# A minibinder against a PTS EIIA domain

The target is a PTS EIIA type-1 domain-containing protein from Lactiplantibacillus mudanjiangensis, possibly represented here by just one domain.

Target sequence: MMKLFQRKHQLQLVAPVGGLVVDIRKSPVKTDAVGFGIEPMVGEIQAPLAGTVTQLSPQNVTIRGTHNCEVTVQLGQPEANVAFNAFSWNVAVGDHVDDSTLLANMDLNALHEANQATTITCIITNQQPSDFEIEKRGLVSQGGVIERCKIRA

Starting binder, 73 residues: DDDDALKSFLNMDNEDFSDYKLLKAARRLLRILQRRLKKVDKSDKEKRKTIRFQMQRVKRIIAYLEDDIADEQ

Predicted structure:
Amino acid sequence: MMKLFQRKHQLQLVAPVGGLVVDIRKSPVKTDAVGFGIEPMVGEIQAPLAGTVTQLSPQNVTIRGTHNCEVTVQLGQPEANVAFNAFSWNVAVGDHVDDSTLLANMDLNALHEANQATTITCIITNQQPSDFEIEKRGLVSQGGVIERCKIRA
Amino acid sequence: DDDDALKSFLNMDNEDFSDYKLLKAARRLLRILQRRLKKVDKSDKEKRKTIRFQMQRVKRIIAYLEDDIADEQ
Repeated sequence: MMKLFQRKHQLQLVAPVGGLVVDIRKSPVKTDAVGFGIEPMVGEIQAPLAGTVTQLSPQNVTIRGTHNCEVTVQLGQPEANVAFNAFSWNVAVGDHVDDSTLLANMDLNALHEANQATTITCIITNQQPSDFEIEKRGLVSQGGVIERCKIRA
Repeated sequence: DDDDALKSFLNMDNEDFSDYKLLKAARRLLRILQRRLKKVDKSDKEKRKTIRFQMQRVKRIIAYLEDDIADEQ
């Protein structure tokens, strides 16, 4: 058997959209959590991990993956835009998703016209920062692996 | 075709690309979008607006990459 099939307890987060990976500290979401941001080139946003949708709000969704890992995908700046309706969800609480599942559409043109941030922020909410050593920077296509970590059971 | 360049830029695997290579590719994409904008009929306001927003996306990426390169020096 090939050793490459022995990667247990590894969490992988993939790009939910093609664009530029940015440091989460430059994201419009103020947080001490681990994660990343993306400046999207297109508005079709897919899930960054496989899991179950556990929470949904107008601008964010929380997905619970394996090992109790929870990832919150925040669209744009916090409290940006109830008046512009620039976000639409394609999922509901209880849905199972994976990296081919459309989560949302962002109207990038409307956000730009409103001078609102378009950054997508993926926040890992229940893992230790020491479990994530690789910061992906640069350009990524949708589904490209951004972070790899080993999660202890 | 200009759409091929957009698709190529979005599909770049950046694990093998330096910030300098990414910056060069982003600047090329901006030039392609500028030429595309010049070819669109001036009365087609929606298509021209869409291209201008795509250019703004690329300009933000260029600014981020330029800033990131400067911080490494």

The site centres on the target's nonpolar Leu20, Met41 and Leu139, bordered by Lys26, Glu39 and the helix carrying Asn109 and His112. The three-helix binder approaches mainly with helices 1 and 3. All structures and outcomes here come from prediction, not measurement. Each mutant is built on and compared with the parent, the best design up to that point.

## Helix 2 and the flanking contacts

Ala25His changes a helix 2 residue with no steady target contact. Relative to the parent, it is predicted to make a far better binder. His25 makes no steady contact either, but binder Asp3 and Lys7 now reach target Val42, so the effect is probably indirect. This mutant becomes the parent.

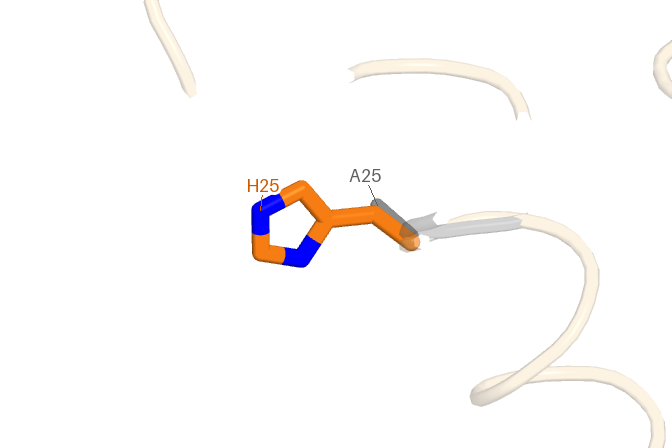
Ala25His, with the old binder laid onto the new pose and no target residue near enough to draw; close-ups show old side chains in gray, new ones in orange and target residues in blue. Dashes in these pictures mark polar contacts in a single prediction; the description keeps to bonds found in a majority of the models.

Phe9Leu/Phe53Tyr alters Phe9, which rests on target Leu139, and Phe53, which lies against target Asn109, His112 and Glu113. The pair strongly destabilizes the modelled complex. No reliable pose emerges, and either the smaller leucine or the added hydroxyl could be responsible.

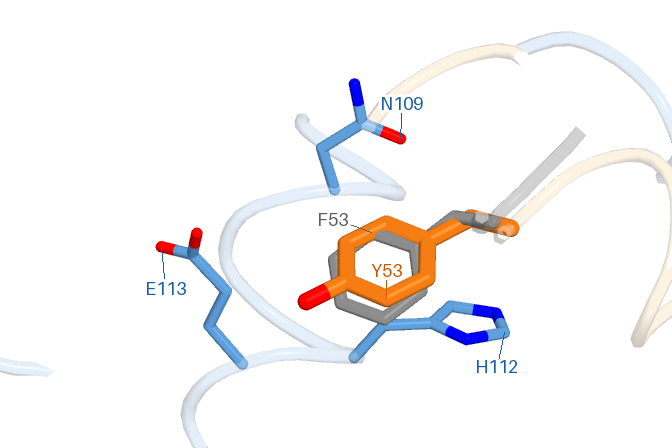
Phe53Tyr beside target Asn109, His112 and Glu113.

Leu6Glu replaces a helix 1 side chain that touches target Met41. Introducing it decreases predicted affinity. Glu6 finds no steady partner, and the binder shifts, losing its Val42 contacts on the target. A carboxylate is probably a poor substitute for hydrocarbon beside methionine.

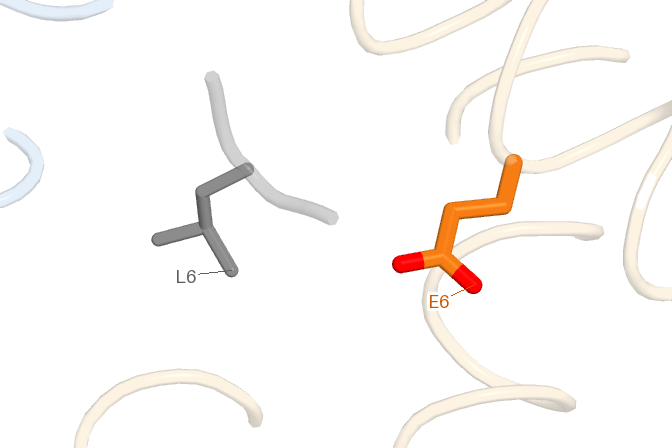
Leu6Glu, with the old binder laid onto the new pose and no target residue near enough to draw.

## The binder's loop and the central patch

Phe9Leu/Asn14Gln/Tyr64His changes Phe9 on target Leu139, loop residue Asn14, which hydrogen-bonds to that leucine's backbone, and Tyr64 on target Leu20 and Gly138. Predicted affinity sinks far below the parent's. In a shifted pose, Leu9 still touches target Leu139, and His64 meets target Leu20 and Val22 and hydrogen-bonds to Glu39. Gln14 loses the backbone bond, a plausible cost, though no edit is isolated.

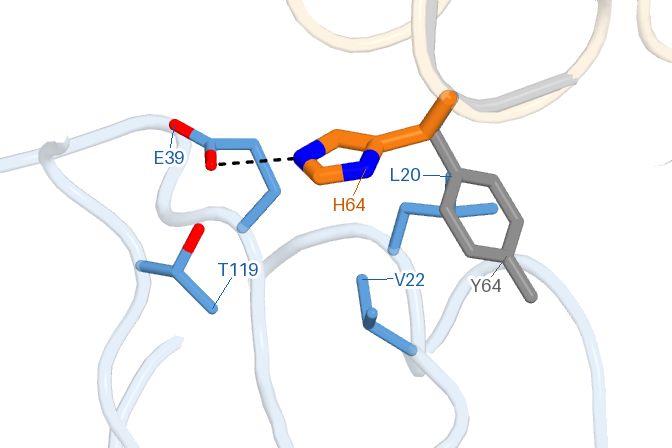
Tyr64His with target Leu20, Val22 and Glu39.

Asp3Glu/Phe53Tyr lengthens Asp3, which touches target Val42 near the like-charged Glu44, and adds a hydroxyl to Phe53, against the target's helix. The result is predicted to be a far poorer binder, and it has no dependable pose. Both mutants containing Tyr53 behave this way, which casts suspicion on it without proving the case.

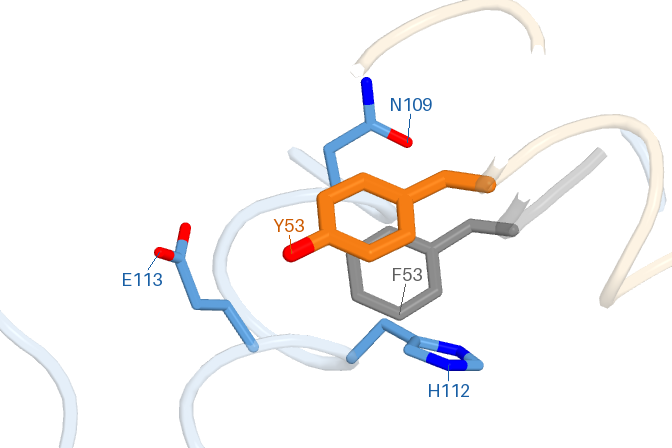
Phe53Tyr with target Asn109, His112 and Glu113.

Leu10Met/Arg57Met/Ile61Met changes three residues around target Met41. Leu10 also touches target Gly18 and Val42, and Ile61 target Leu20 and Leu139, while Arg57 hydrogen-bonds to the target's Met41 backbone and His112. The edits greatly destabilize the predicted complex. All three methionines find contacts in a shifted pose, but Met57 cannot make arginine's hydrogen bonds, which may be part of the cost.

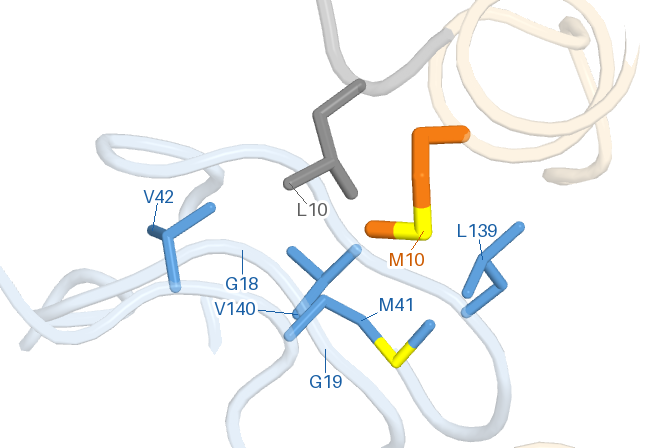
Leu10Met among target Gly18, Met41, Val42 and Leu139.

Asn14Glu/Arg57Ile replaces the residues that hydrogen-bond to the target's backbone at Leu139 and Met41, respectively. Introducing the pair sharply decreases computed affinity, and the binder has no clear placement. Neither new side chain normally donates a hydrogen bond, so both anchors may be lost.

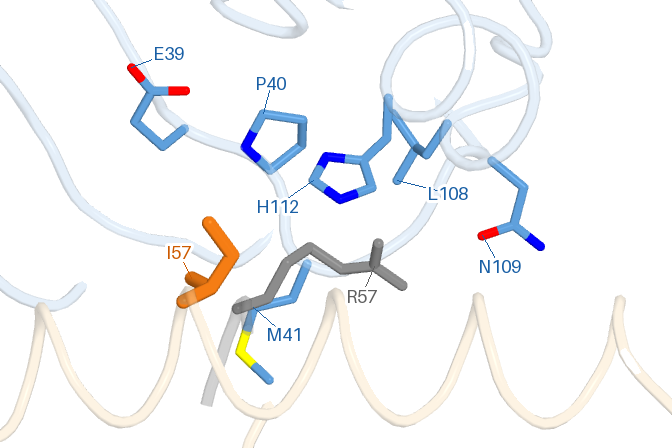
Arg57Ile near target Glu39, Met41, Leu108 and His112.

## The binder's N-terminus and Phe53

Asp3Asn/Leu22Phe/Phe53Lys changes Asp3 beside target Val42, Leu22, which grazes target Leu139, and Phe53 on the target's helix. Expected affinity falls far below the parent's. With no trustworthy pose, the lost aromatic ring at 53 is only one candidate cause.

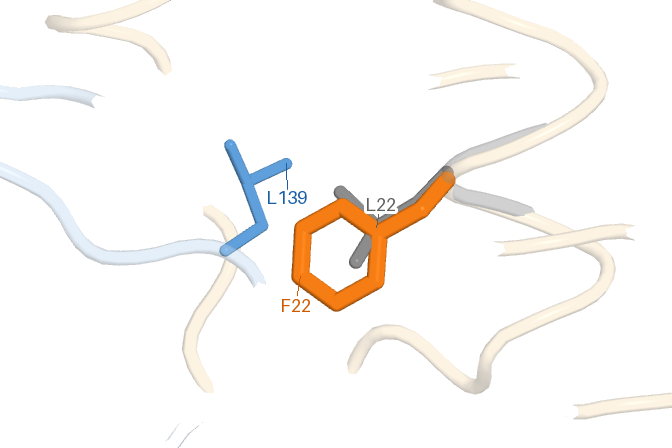
Leu22Phe near target Leu139, with the mutant laid onto the parent's pose.

Asp3Val alone removes the binder's charge near target Val42 and Glu44. It is predicted to make a far poorer binder, without a settled pose. The contacts do not explain this, since valine should relieve repulsion. Aspartate may help start helix 1, a role that glutamate, asparagine and valine might fill less well.

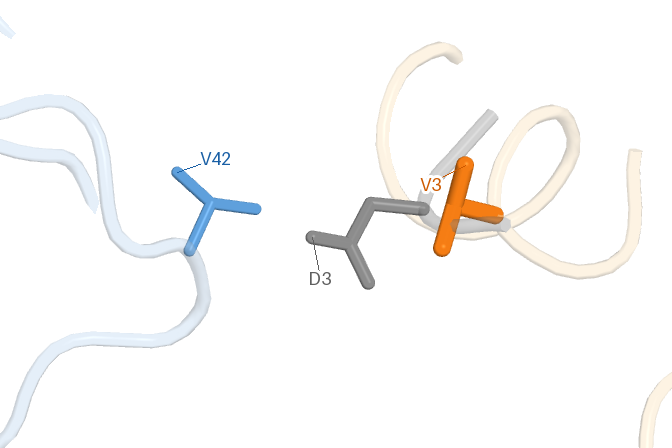
Asp3Val near target Val42, with the mutant laid onto the parent's pose.

Glu15Leu/Phe53Ile pairs a loop residue lacking steady target contact with the ring against target Asn109, His112 and Glu113. It severely destabilizes the modelled complex, leaving no credible pose. Tyrosine, lysine and isoleucine at 53 all accompany this result, suggesting that a flat, nonpolar ring fits best, although none is tested alone.

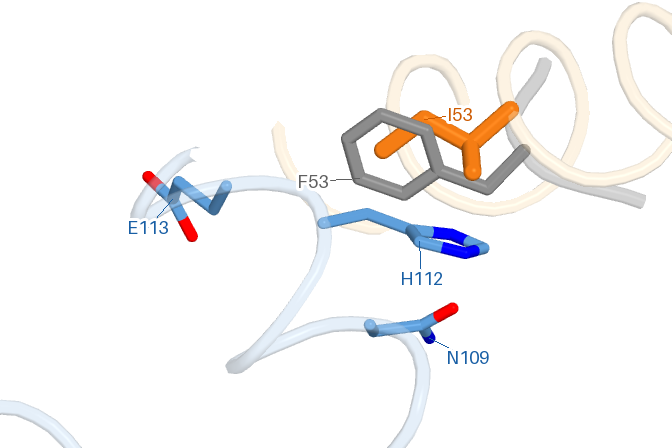
Phe53Ile by target Asn109, His112 and Glu113, with the mutant laid onto the parent's pose.

## Helix 3 and the target's strands

Ile61Ser/Tyr64Lys changes both residues' contact with target Leu20; Ile61 also touches target Met41 and Leu139, and Tyr64 target Gly138. Introducing these edits greatly decreases predicted affinity. No convincing pose forms, perhaps because a small polar group and a flexible charged one cover this nonpolar patch badly.

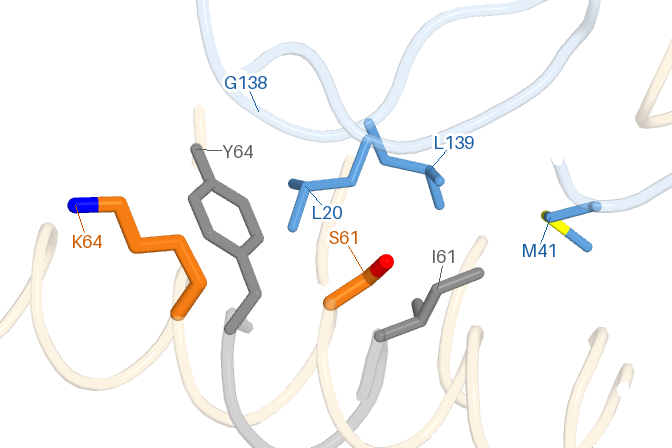
Ile61Ser/Tyr64Lys with target Leu20, Met41, Gly138 and Leu139.

Glu15Gln/Arg60Leu neutralizes Glu15, which has no steady target partner, and Arg60, which forms a salt bridge with target Glu39. Modelled affinity drops far below the parent's. The binder shifts and Gln15 touches target Lys136, but Leu60 has no lasting contact. Losing the salt bridge is a likely contributor.

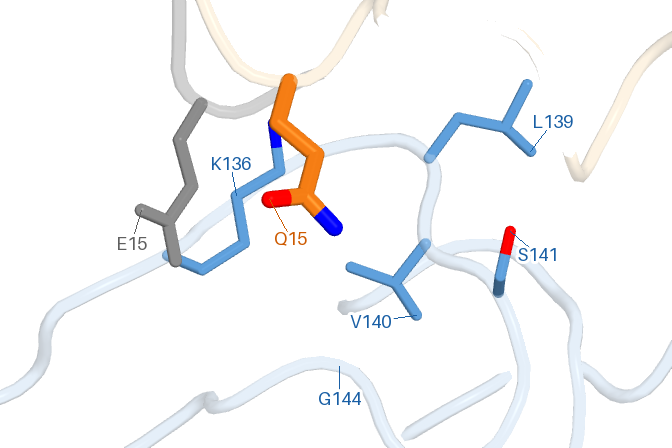
Glu15Gln near target Lys136, Leu139 and Ser141, with the old binder laid onto the new pose.

Lys7Arg/Ile61Val changes Lys7, which touches target Val42 and pairs with Glu44, and Ile61, on target Leu20, Met41 and Leu139. It is predicted to make a better binder than the parent. Both new residues keep those contacts, and binder Phe53 gains target Leu108, while Asp3 leaves the target and Thr50 loses its bond to target Asn109. Keeping each position's chemistry may allow slightly better seating, though neither edit can be credited alone. This mutant becomes the parent.

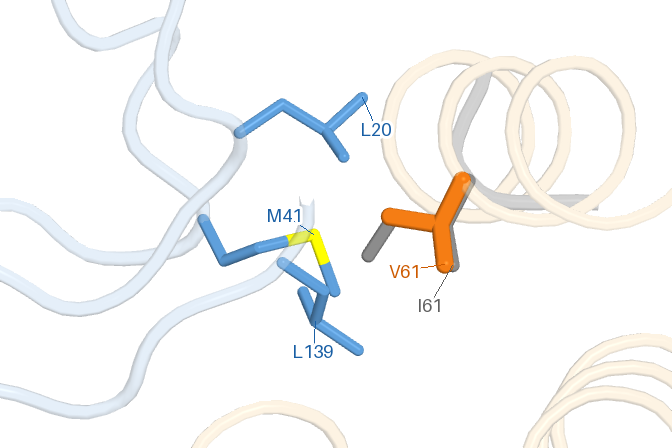
Ile61Val against target Leu20, Met41 and Leu139.

Leu6Val/Leu29Phe/Tyr64His alters Leu6 on target Met41, Leu29, which has no steady target contact, and Tyr64 on target Leu20 and Gly138. The combination stabilizes the predicted complex. Val6 keeps target Met41, Phe29 brushes it, and His64 touches target Leu20 and Val22 while hydrogen-bonding to Glu39. The pose shifts: binder Phe9 gains target Met41 and Leu10 gains target Gly19 and Leu139, while Arg7 lets go of target Val42 and Glu44. Fuller central packing may explain the gain. His64 made the same contacts in an earlier, much poorer mutant, so they do not guarantee improvement. All three edits carry forward.

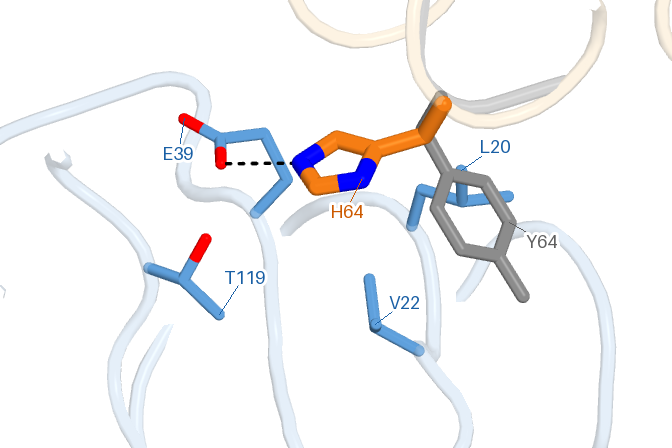
Tyr64His beside target Leu20, Val22 and Glu39, with the old binder laid onto the new pose.

## Around target Leu20 and Gly18

Leu65Ala shortens a helix 3 side chain resting on target Leu20. Introducing it steeply decreases computed affinity. Ala65 makes no steady contact, the pose moves, and binder Asn11 and Asn14 lose their hydrogen bonds to target Ser141 and Leu139. The leucine's bulk probably helps hold the whole binder in position.

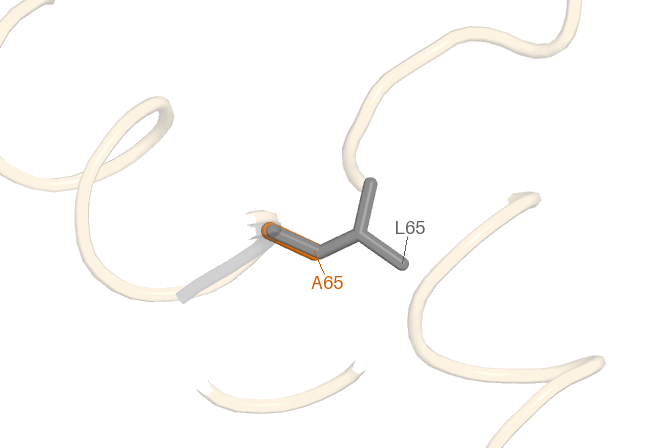
Leu65Ala, with the old binder laid onto the new pose and no target residue near enough to draw.

Leu10Val/Arg57His/His64Ile changes Leu10, on target Gly18, Gly19, Met41 and Leu139, and two partners of target Glu39. Arg57 forms a salt bridge with it and hydrogen-bonds to the target's Thr118 and Pro40 backbone; His64 hydrogen-bonds to it. Predicted affinity sinks far below the parent's, and the pose is unresolved. Shorter reach and lost polar partners could both contribute.

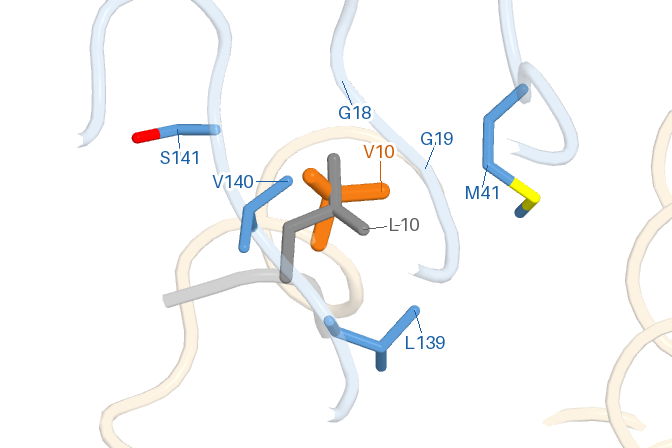
Leu10Val among target Gly18, Gly19, Met41 and Leu139.

Leu10Phe/His64Tyr/Asp71Trp replaces Leu10 over the target's glycines, His64 at target Glu39, and Asp71, which forms a salt bridge with target Lys26. It is predicted to make a far poorer binder, with no reliable pose. Crowding at 10 or the lost charge at 71 may matter; Tyr64 was tolerated in earlier parents.

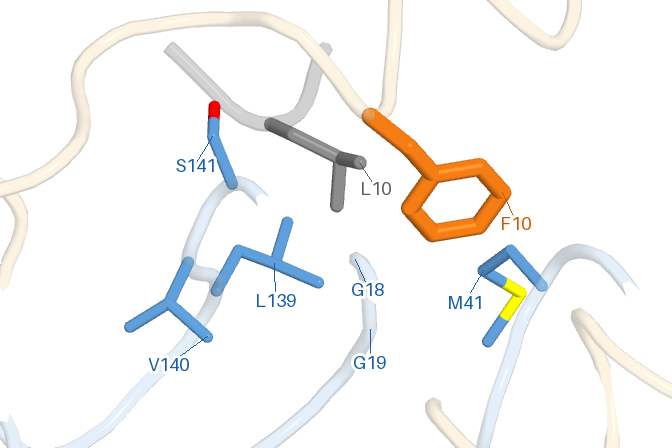
Leu10Phe among target Gly18, Gly19, Met41 and Leu139.

## What the target wants

The best design carries Leu6Val/Lys7Arg/Ala25His/Leu29Phe/Ile61Val/Tyr64His. It is predicted to bind far better than the start, with a confidently modelled interface.

Final sequence: DDDDAVRSFLNMDNEDFSDYKLLKHARRFLRILQRRLKKVDKSDKEKRKTIRFQMQRVKRVIAHLEDDIADEQ

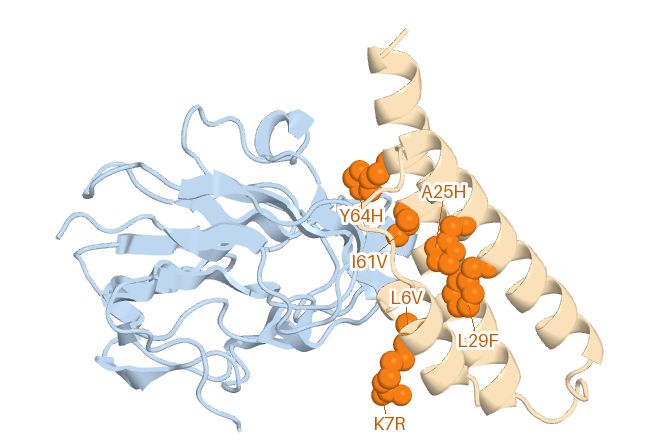
The whole final complex, with the target pale blue, the binder pale orange and side chains that differ from the start as orange spheres.

The predictions favor nonpolar cover for target Leu20, Met41 and Leu139, supplied by binder Val6, Phe9, Leu10, Leu22, Val58, Val61 and Leu65, with Phe53 against target Leu108 and Asn109. Around that centre they favor hydrogen-bond donors: Asn14 for the target's Leu139 backbone, Arg57 and Arg60 for target Glu39, His112 and Thr118, and His64 for target Glu39. Binder Asp67, Asp68 and Asp71 pair with target Lys26, and Asp19 with target Arg137. Away from direct contact, His25 is favored over alanine.

The clearest things to avoid, each shown by a single edit, are glutamate at binder position 6, alanine at 65 and valine at 3. Replacing Phe9, Leu10, Asn14, Phe53, Arg57 or Arg60 also looks unfavorable, though that evidence comes only from combined edits.